The binder covers a largely helical surface of a BLUF domain-containing protein from Pseudomonadota, where aliphatic and aromatic side chains lie among charged ones, next to some strand and loop residues. The binder is a helical miniprotein of 67 residues. None of these designs has been made or assayed, so all structures and effects on binding are predictions.

Target sequence: MLRLIYTSVQVPGFDRLAFEQLCEQASQNNRNLGIEGLLLCNGMEFMQCLEGPREAVSSVYKKIVKDPRHSDIRLLVSETTEEPMFEKWSMVGLGTRPQSALSGESIAYTLLDHRVYRPWKSLGLGAADLIYEYAKVKAELEKAGEMSLLSKVFEVYQP

Starting binder: MSKKEKLKDLKELLKYFNEKLDEFAEKYGDKDSEGYKELYENYMVMLYIFAKKSGVTVQELIDFLNN

Predicted complex (target, then binder):
Amino acid sequence: MLRLIYTSVQVPGFDRLAFEQLCEQASQNNRNLGIEGLLLCNGMEFMQCLEGPREAVSSVYKKIVKDPRHSDIRLLVSETTEEPMFEKWSMVGLGTRPQSALSGESIAYTLLDHRVYRPWKSLGLGAADLIYEYAKVKAELEKAGEMSLLSKVFEVYQP
Amino acid sequence: MSKKEKLKDLKELLKYFNEKLDEFAEKYGDKDSEGYKELYENYMVMLYIFAKKSGVTVQELIDFLNN
Repeated sequence: MLRLIYTSVQVPGFDRLAFEQLCEQASQNNRNLGIEGLLLCNGMEFMQCLEGPREAVSSVYKKIVKDPRHSDIRLLVSETTEEPMFEKWSMVGLGTRPQSALSGESIAYTLLDHRVYRPWKSLGLGAADLIYEYAKVKAELEKAGEMSLLSKVFEVYQP
Repeated sequence: MSKKEKLKDLKELLKYFNEKLDEFAEKYGDKDSEGYKELYENYMVMLYIFAKKSGVTVQELIDFLNN
């Protein structure tokens, strides 16, 4: 099957309600096509991973490229795989900042920064693994209440 | 790779995240902005993922940083 990862820039005025509707539409359509993956949104940019039957993924990607809700689409990963990473669509909000100029500070750029990605690759993990783990762990941290202990790591670290 | 080396790598990643947070605060405003808080949360999640995949607990990292 085919796996794609891309980034793109949101149009102005794209908010949390629009993101939730997009994820619902994608989830319904992708179930019918045998496509799985996830969509990340940071208020300025999208990052999406799609995996499924090659022709189905290719067809959906062609529609994504033409979607007027974003621009500056960049394909980061295109690979054939026999090992699926996702069981259903997941939505992960990275933050919604309607007029943010934070594109250089986005989680998508952080996830793909060589100072983050290179050590991650040294653990035997790829870009899709990092995206999947980010989405999964964020949901788990919100449920488990471990954010306060984790924030202590940043407080203890003082140069 | 030893756990001590993994802890050192996590400390370097934490250093990188703090540098980016400081750059954000200097460029766009103070540490109370929504943008700063979102970036901080994202870095917490990423640090946790690296610790988890390295077999290091958050408490072990805290203990290492206090020594």

The first mutant puts tyrosine in place of Asn42, on the binder's second helix, and is predicted to improve binding. The starting design has no reliable placement on the target, whereas the mutant docks with Tyr42 against target Tyr134. The ring probably supplies a broad packing surface that the small, polar asparagine lacks. This mutant becomes the incumbent, the best design so far, on which further edits are made and judged.

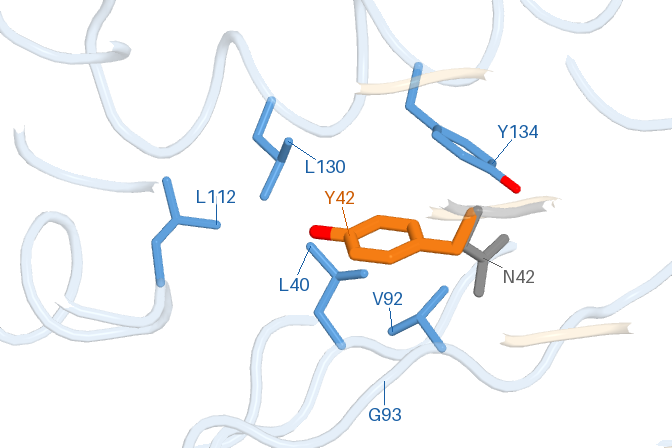
Tyrosine (orange) in place of Asn42 (gray), with the old binder laid onto the new pose, near target Leu40, Val92, Leu130 and Tyr134 (blue). Each close-up shows one of several predicted models, with close polar atoms joined by dashes; the discussion ignores those that don't recur across predictions.

Glutamine in place of Met46, one turn along that helix, is expected to reduce affinity. Methionine rests against target Leu130, and with glutamine the binder has no well-defined position. The two side chains are similar in length, so the likely problem is a polar amide facing a leucine that offers it no hydrogen bond.

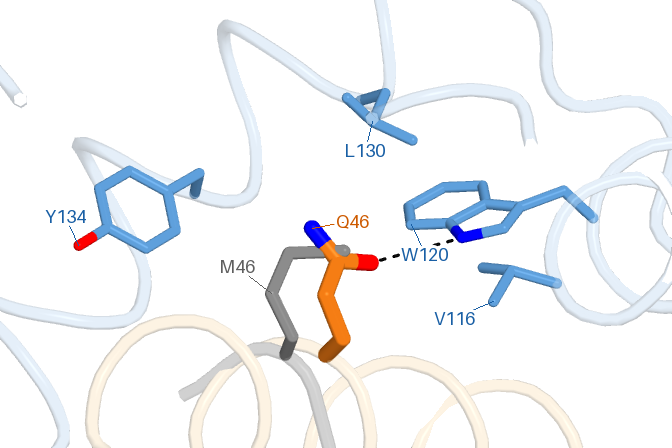
Glutamine in place of Met46, with target Val116, Trp120, Leu130 and Tyr134.

With valine in place of Ile49, also on the second helix, the modelled interface deteriorates. Isoleucine meets target Trp120, Glu133 and Val137, while the mutant cannot be placed with confidence. Valine keeps the branching and hydrophobicity but is a carbon shorter, which suggests that reach matters here.

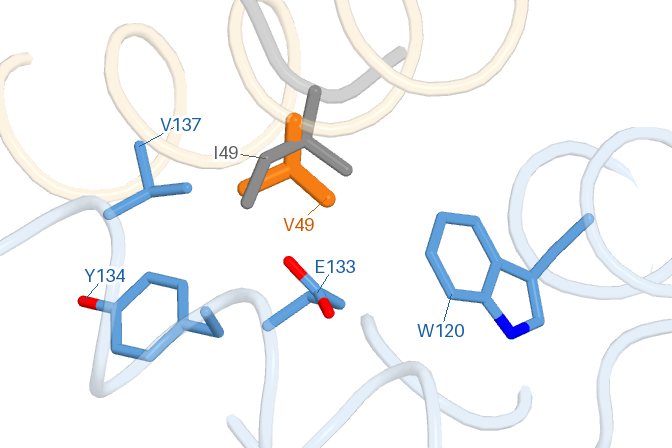
Valine in place of Ile49, with target Trp120, Glu133, Tyr134 and Val137.

A mutant combining valine in place of Tyr48, leucine in place of Phe50 and leucine in place of Ile62 is predicted to be deleterious. On the incumbent's second helix, Tyr48 contacts target Val137, Leu141 and Leu150, and Phe50 contacts target Val116, Pro119 and Trp120. On the third, Ile62 lies against target Leu149, Lys152 and Val153. Docking becomes uncertain although every replacement is hydrophobic. Altered shape may be responsible, but no single edit can be blamed.

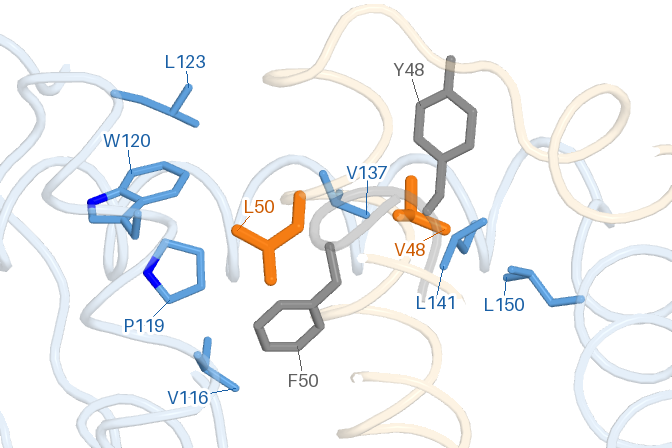
Valine in place of Tyr48 and leucine in place of Phe50, near target Val116, Trp120, Val137, Leu141 and Leu150.

Histidine in place of Lys52, late in the second helix, is predicted to impair binding. The lysine only grazes target Glu140, yet the mutant has no dependable binding mode. So faint a contact explains little, though a shorter, mostly uncharged histidine might forfeit some attraction to the glutamate.

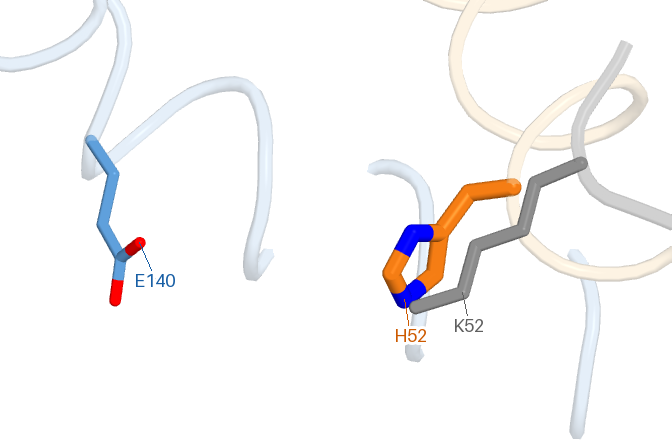
Histidine in place of Lys52, with target Glu140.

For serine in place of Tyr42, the predicted effect is negative. The ring that lies on target Tyr134 is removed, and the binder's placement is again unresolved. Serine and asparagine, both small and polar, each fare worse than tyrosine, supporting the idea that this site rewards a large packing surface.

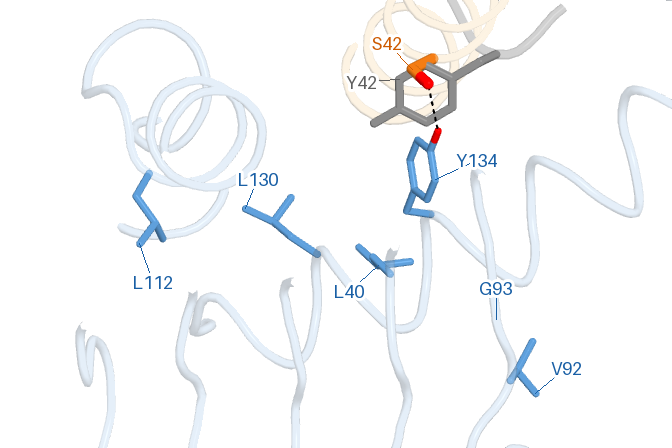
Serine in place of Tyr42, near target Leu40, Val92, Leu130 and Tyr134.

On the first helix, methionine in place of Leu14 is expected to reduce affinity sharply. Leucine nestles against target Val153, Phe154 and Tyr157, whereas no convincing complex emerges with methionine. Both are hydrophobic, so this patch may depend on the compact, branched shape of leucine, which a flexible, linear chain does not reproduce.

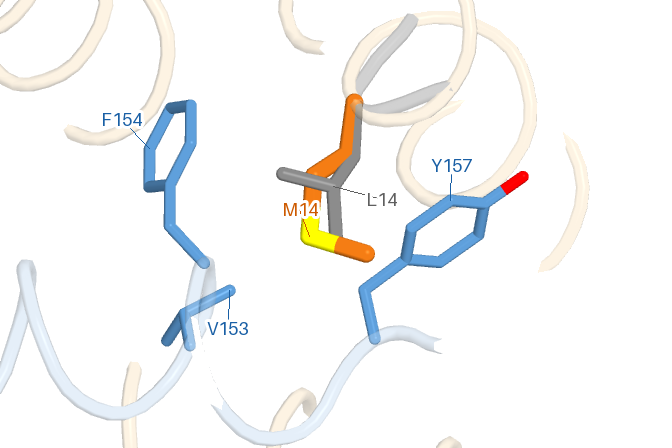
Methionine in place of Leu14, laid onto the earlier design's pose, with target Val153, Phe154 and Tyr157.

Valine in place of Lys15, tyrosine in place of Glu38 and glutamine in place of Val45 are together predicted to be strongly deleterious. Lys15, on the first helix, leans on target Tyr157. On the second, Glu38 has no consistent partner, and Val45 sits among target Tyr134, Val137, Lys138 and Met147. The mutant's orientation is unclear. A longer, polar side chain in the mostly nonpolar surroundings of Val45 is a plausible cause, but the edits are not separated.

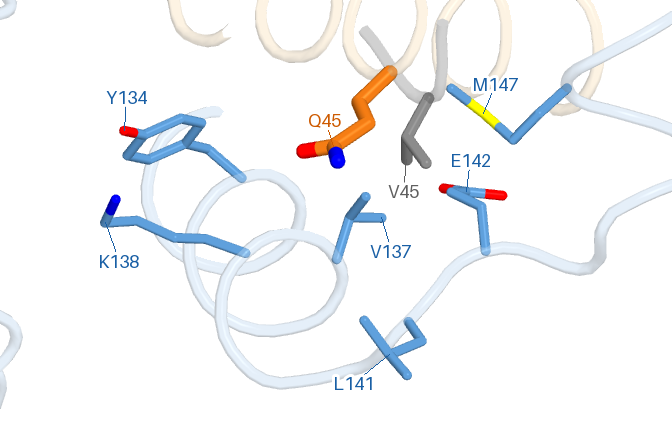
Glutamine in place of Val45, near target Tyr134, Val137, Lys138 and Met147.

Methionine in place of Lys15, as a lone edit, is predicted to impair binding. The lysine's contact with target Tyr157 gives way to an ill-defined complex. Methionine could mimic the hydrocarbon stem of lysine, so the charged tip may contribute, though the contacts do not show how.

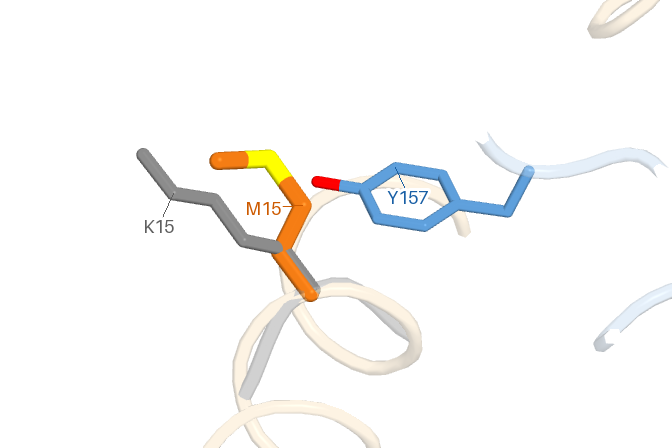
Methionine in place of Lys15, laid onto the earlier design's pose, with target Tyr157.

With tyrosine in place of Leu47, on the second helix, the modelled interface deteriorates. Leucine touches target Val153 and Phe154, as binder Leu14 does, and the mutant lacks a trustworthy fit. This shared patch may have little room for a rigid ring and its hydroxyl.

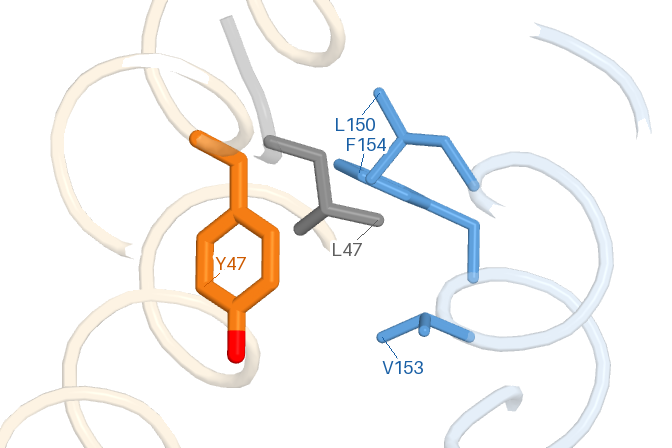
Tyrosine in place of Leu47, with target Leu150, Val153 and Phe154.

Lysine in place of Met44, a turn earlier, is expected to enhance affinity. Methionine contacts target Leu150, Ser151 and Phe154. Lysine keeps those partners, adds target Met147 and forms a hydrogen bond to target Ser151. Its long stem appears to do the packing work of methionine while its amine adds a polar interaction. Lys44 joins Tyr42 in the incumbent.

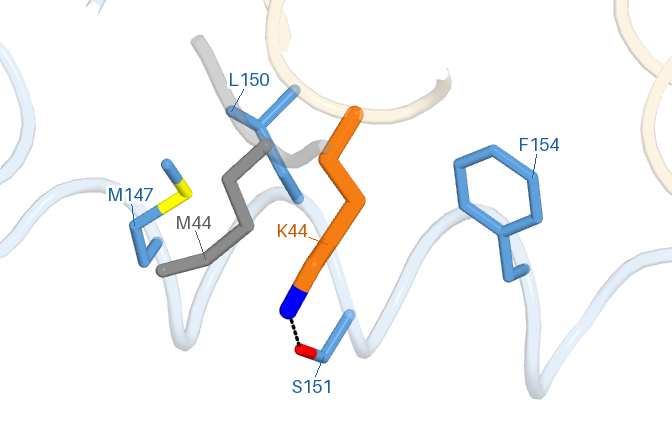
Lysine in place of Met44, with target Met147, Leu150, Ser151 and Phe154.

Arginine in place of Tyr16, on the first helix, is predicted to be beneficial. Tyrosine lies against target Asp113 and Arg115 and hydrogen-bonds to the aspartate. Arginine retains only the Arg115 contact and approaches the like charge of target Arg118, so its own contacts do not explain the gain. The benefit may arise nearby: binder Phe17 now touches target Arg115, and binder Lys20 forms a salt bridge with target Glu105, although it also nears the positive Arg115. The edit is carried forward.

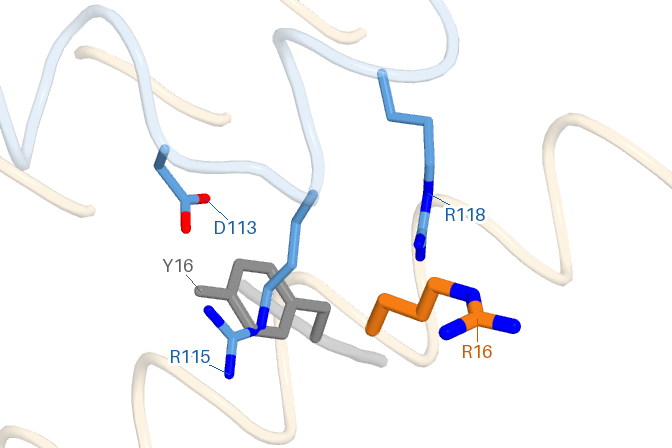
Arginine in place of Tyr16, with target Asp113, Arg115 and Arg118.

For lysine in place of Phe50, the predicted effect is strongly negative. In this incumbent the ring covers target Val116, Pro119, Trp120 and Leu123, and with lysine the binder finds no clear position. A positive charge may be particularly unwelcome on a nonpolar patch close to target Arg115 and Arg118.

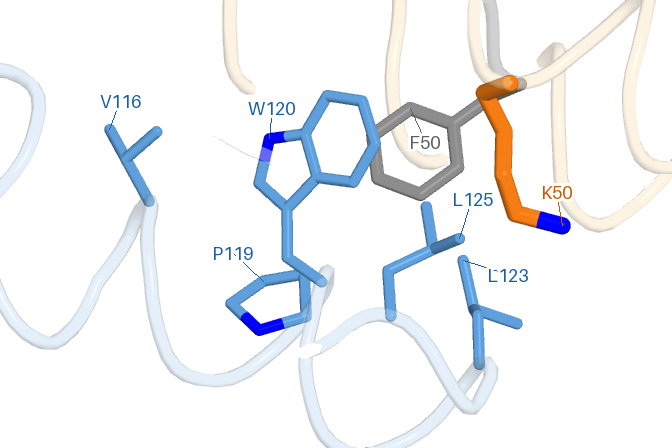
Lysine in place of Phe50, near target Val116, Pro119, Trp120 and Leu123.

Glutamine in place of Asn18, on the first helix, is predicted to be neutral. Either amide rests on target Tyr157, so the extra methylene seems to add little. Elsewhere, binder Glu38 comes to touch target Thr96, without a net advantage. The incumbent keeps Asn18.

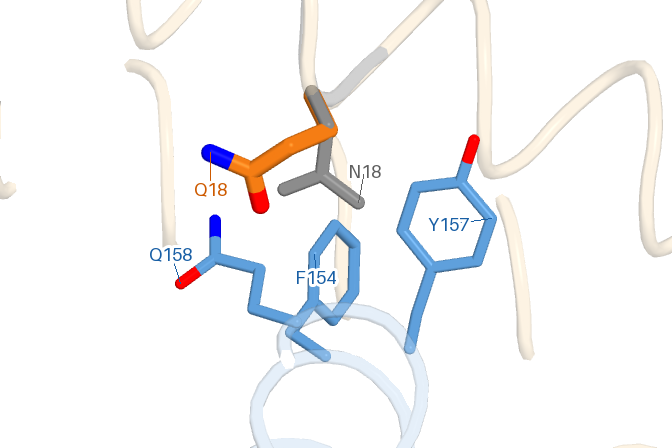
Glutamine in place of Asn18, with target Phe154, Tyr157 and Gln158.

With glutamine in place of Lys11, alanine in place of Tyr48 and glutamate in place of Gln59, one edit on each helix, the modelled interface improves. Lys11 packs against target Tyr157, which Gln11 merely brushes. Ala48 keeps target Leu141 and Leu150 but gives up Val137, and position 59 skims target Leu149 before and after.

The binder also shifts. Its Leu13, Tyr28 and Tyr42 gain contacts with target Val116, Arg16 and Leu40, respectively. Binder Phe17 leaves target Arg115, and binder Lys20 loses both its salt bridge to target Glu105 and its closeness to that arginine. The small alanine might let the helices settle differently, but the credit belongs to the set, and all three edits enter the incumbent.

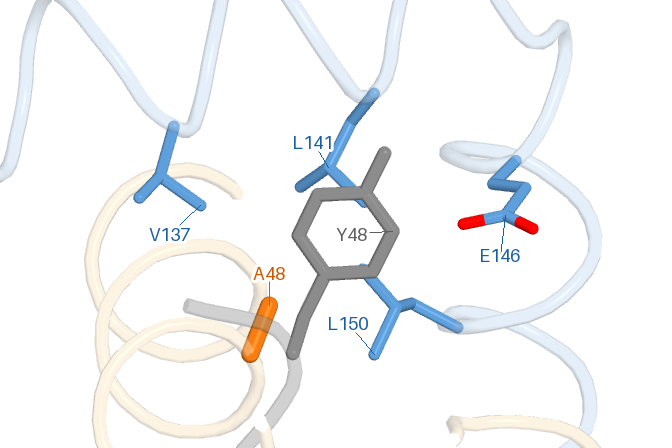
Alanine in place of Tyr48, with target Val137, Leu141, Glu146 and Leu150.

Glutamate in place of Phe50 is expected to leave affinity about unchanged. Phenylalanine contacts target Val116, Pro119 and Trp120, while glutamate has no lasting partner. Binder Leu13 and Phe17 also lose target Val116, and binder Asn18 loses target Tyr157. New hydrogen bonds may compensate: binder Glu38 bonds to target Ser90, and binder Tyr40 to the backbone of target Ser151, a residue it also packs against. The contrast with lysine could reflect the sign of the charge, but the two edits are made on different incumbents. Phe50 stays.

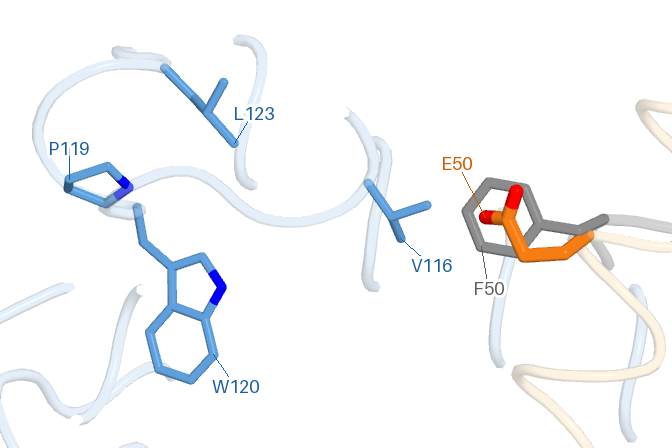
Glutamate in place of Phe50, with target Val116, Pro119, Trp120 and Leu123.

The best design overall carries Gln11, Arg16, Tyr42, Lys44, Ala48 and Glu59. Its interface is modelled with confidence, and it is predicted to bind far better than the starting design.

Final binder: MSKKEKLKDLQELLKRFNEKLDEFAEKYGDKDSEGYKELYEYYKVMLAIFAKKSGVTVEELIDFLNN

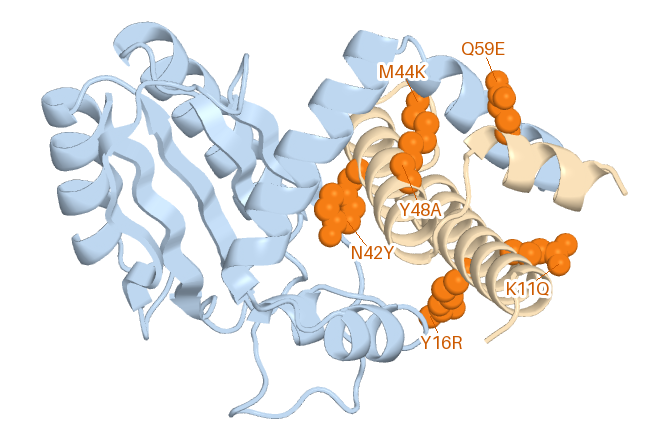
The final complex, with the target in pale blue, the binder in pale orange and side chains that differ from the start as orange spheres.

The predictions favor a binder whose second helix lays closely fitted nonpolar side chains along the target. They prefer tyrosine at 42 against target Leu40, Val92, Leu94 and Tyr134, methionine at 46 on target Leu130, and isoleucine at 49 against target Glu133 and Val137. Binder Val45 sits amid this group, though its evidence comes only from a combined mutant. Leucines at binder positions 14 and 47 suit the patch around target Phe154, and lysine is preferred at 15, beside target Tyr157.

Around this core, the predictions favor long, charged side chains at particular sites. In the final model, binder Lys44 both packs and hydrogen-bonds at target Ser151, while binder Arg16 and Lys52 form salt bridges with target Asp113 and Glu140, respectively. Binder position 48 can be small, at least alongside Gln11 and Glu59, position 18 accepts either amide, and position 50 tolerates glutamate in the final design.

The changes to avoid on the binder, as modelled, are small polar residues at 42, glutamine at 46, tyrosine at 47, histidine at 52, methionine at 15 and especially lysine at 50. Even conservative hydrophobic edits call for care, since valine at 49 is expected to reduce affinity and methionine at 14 to reduce it greatly.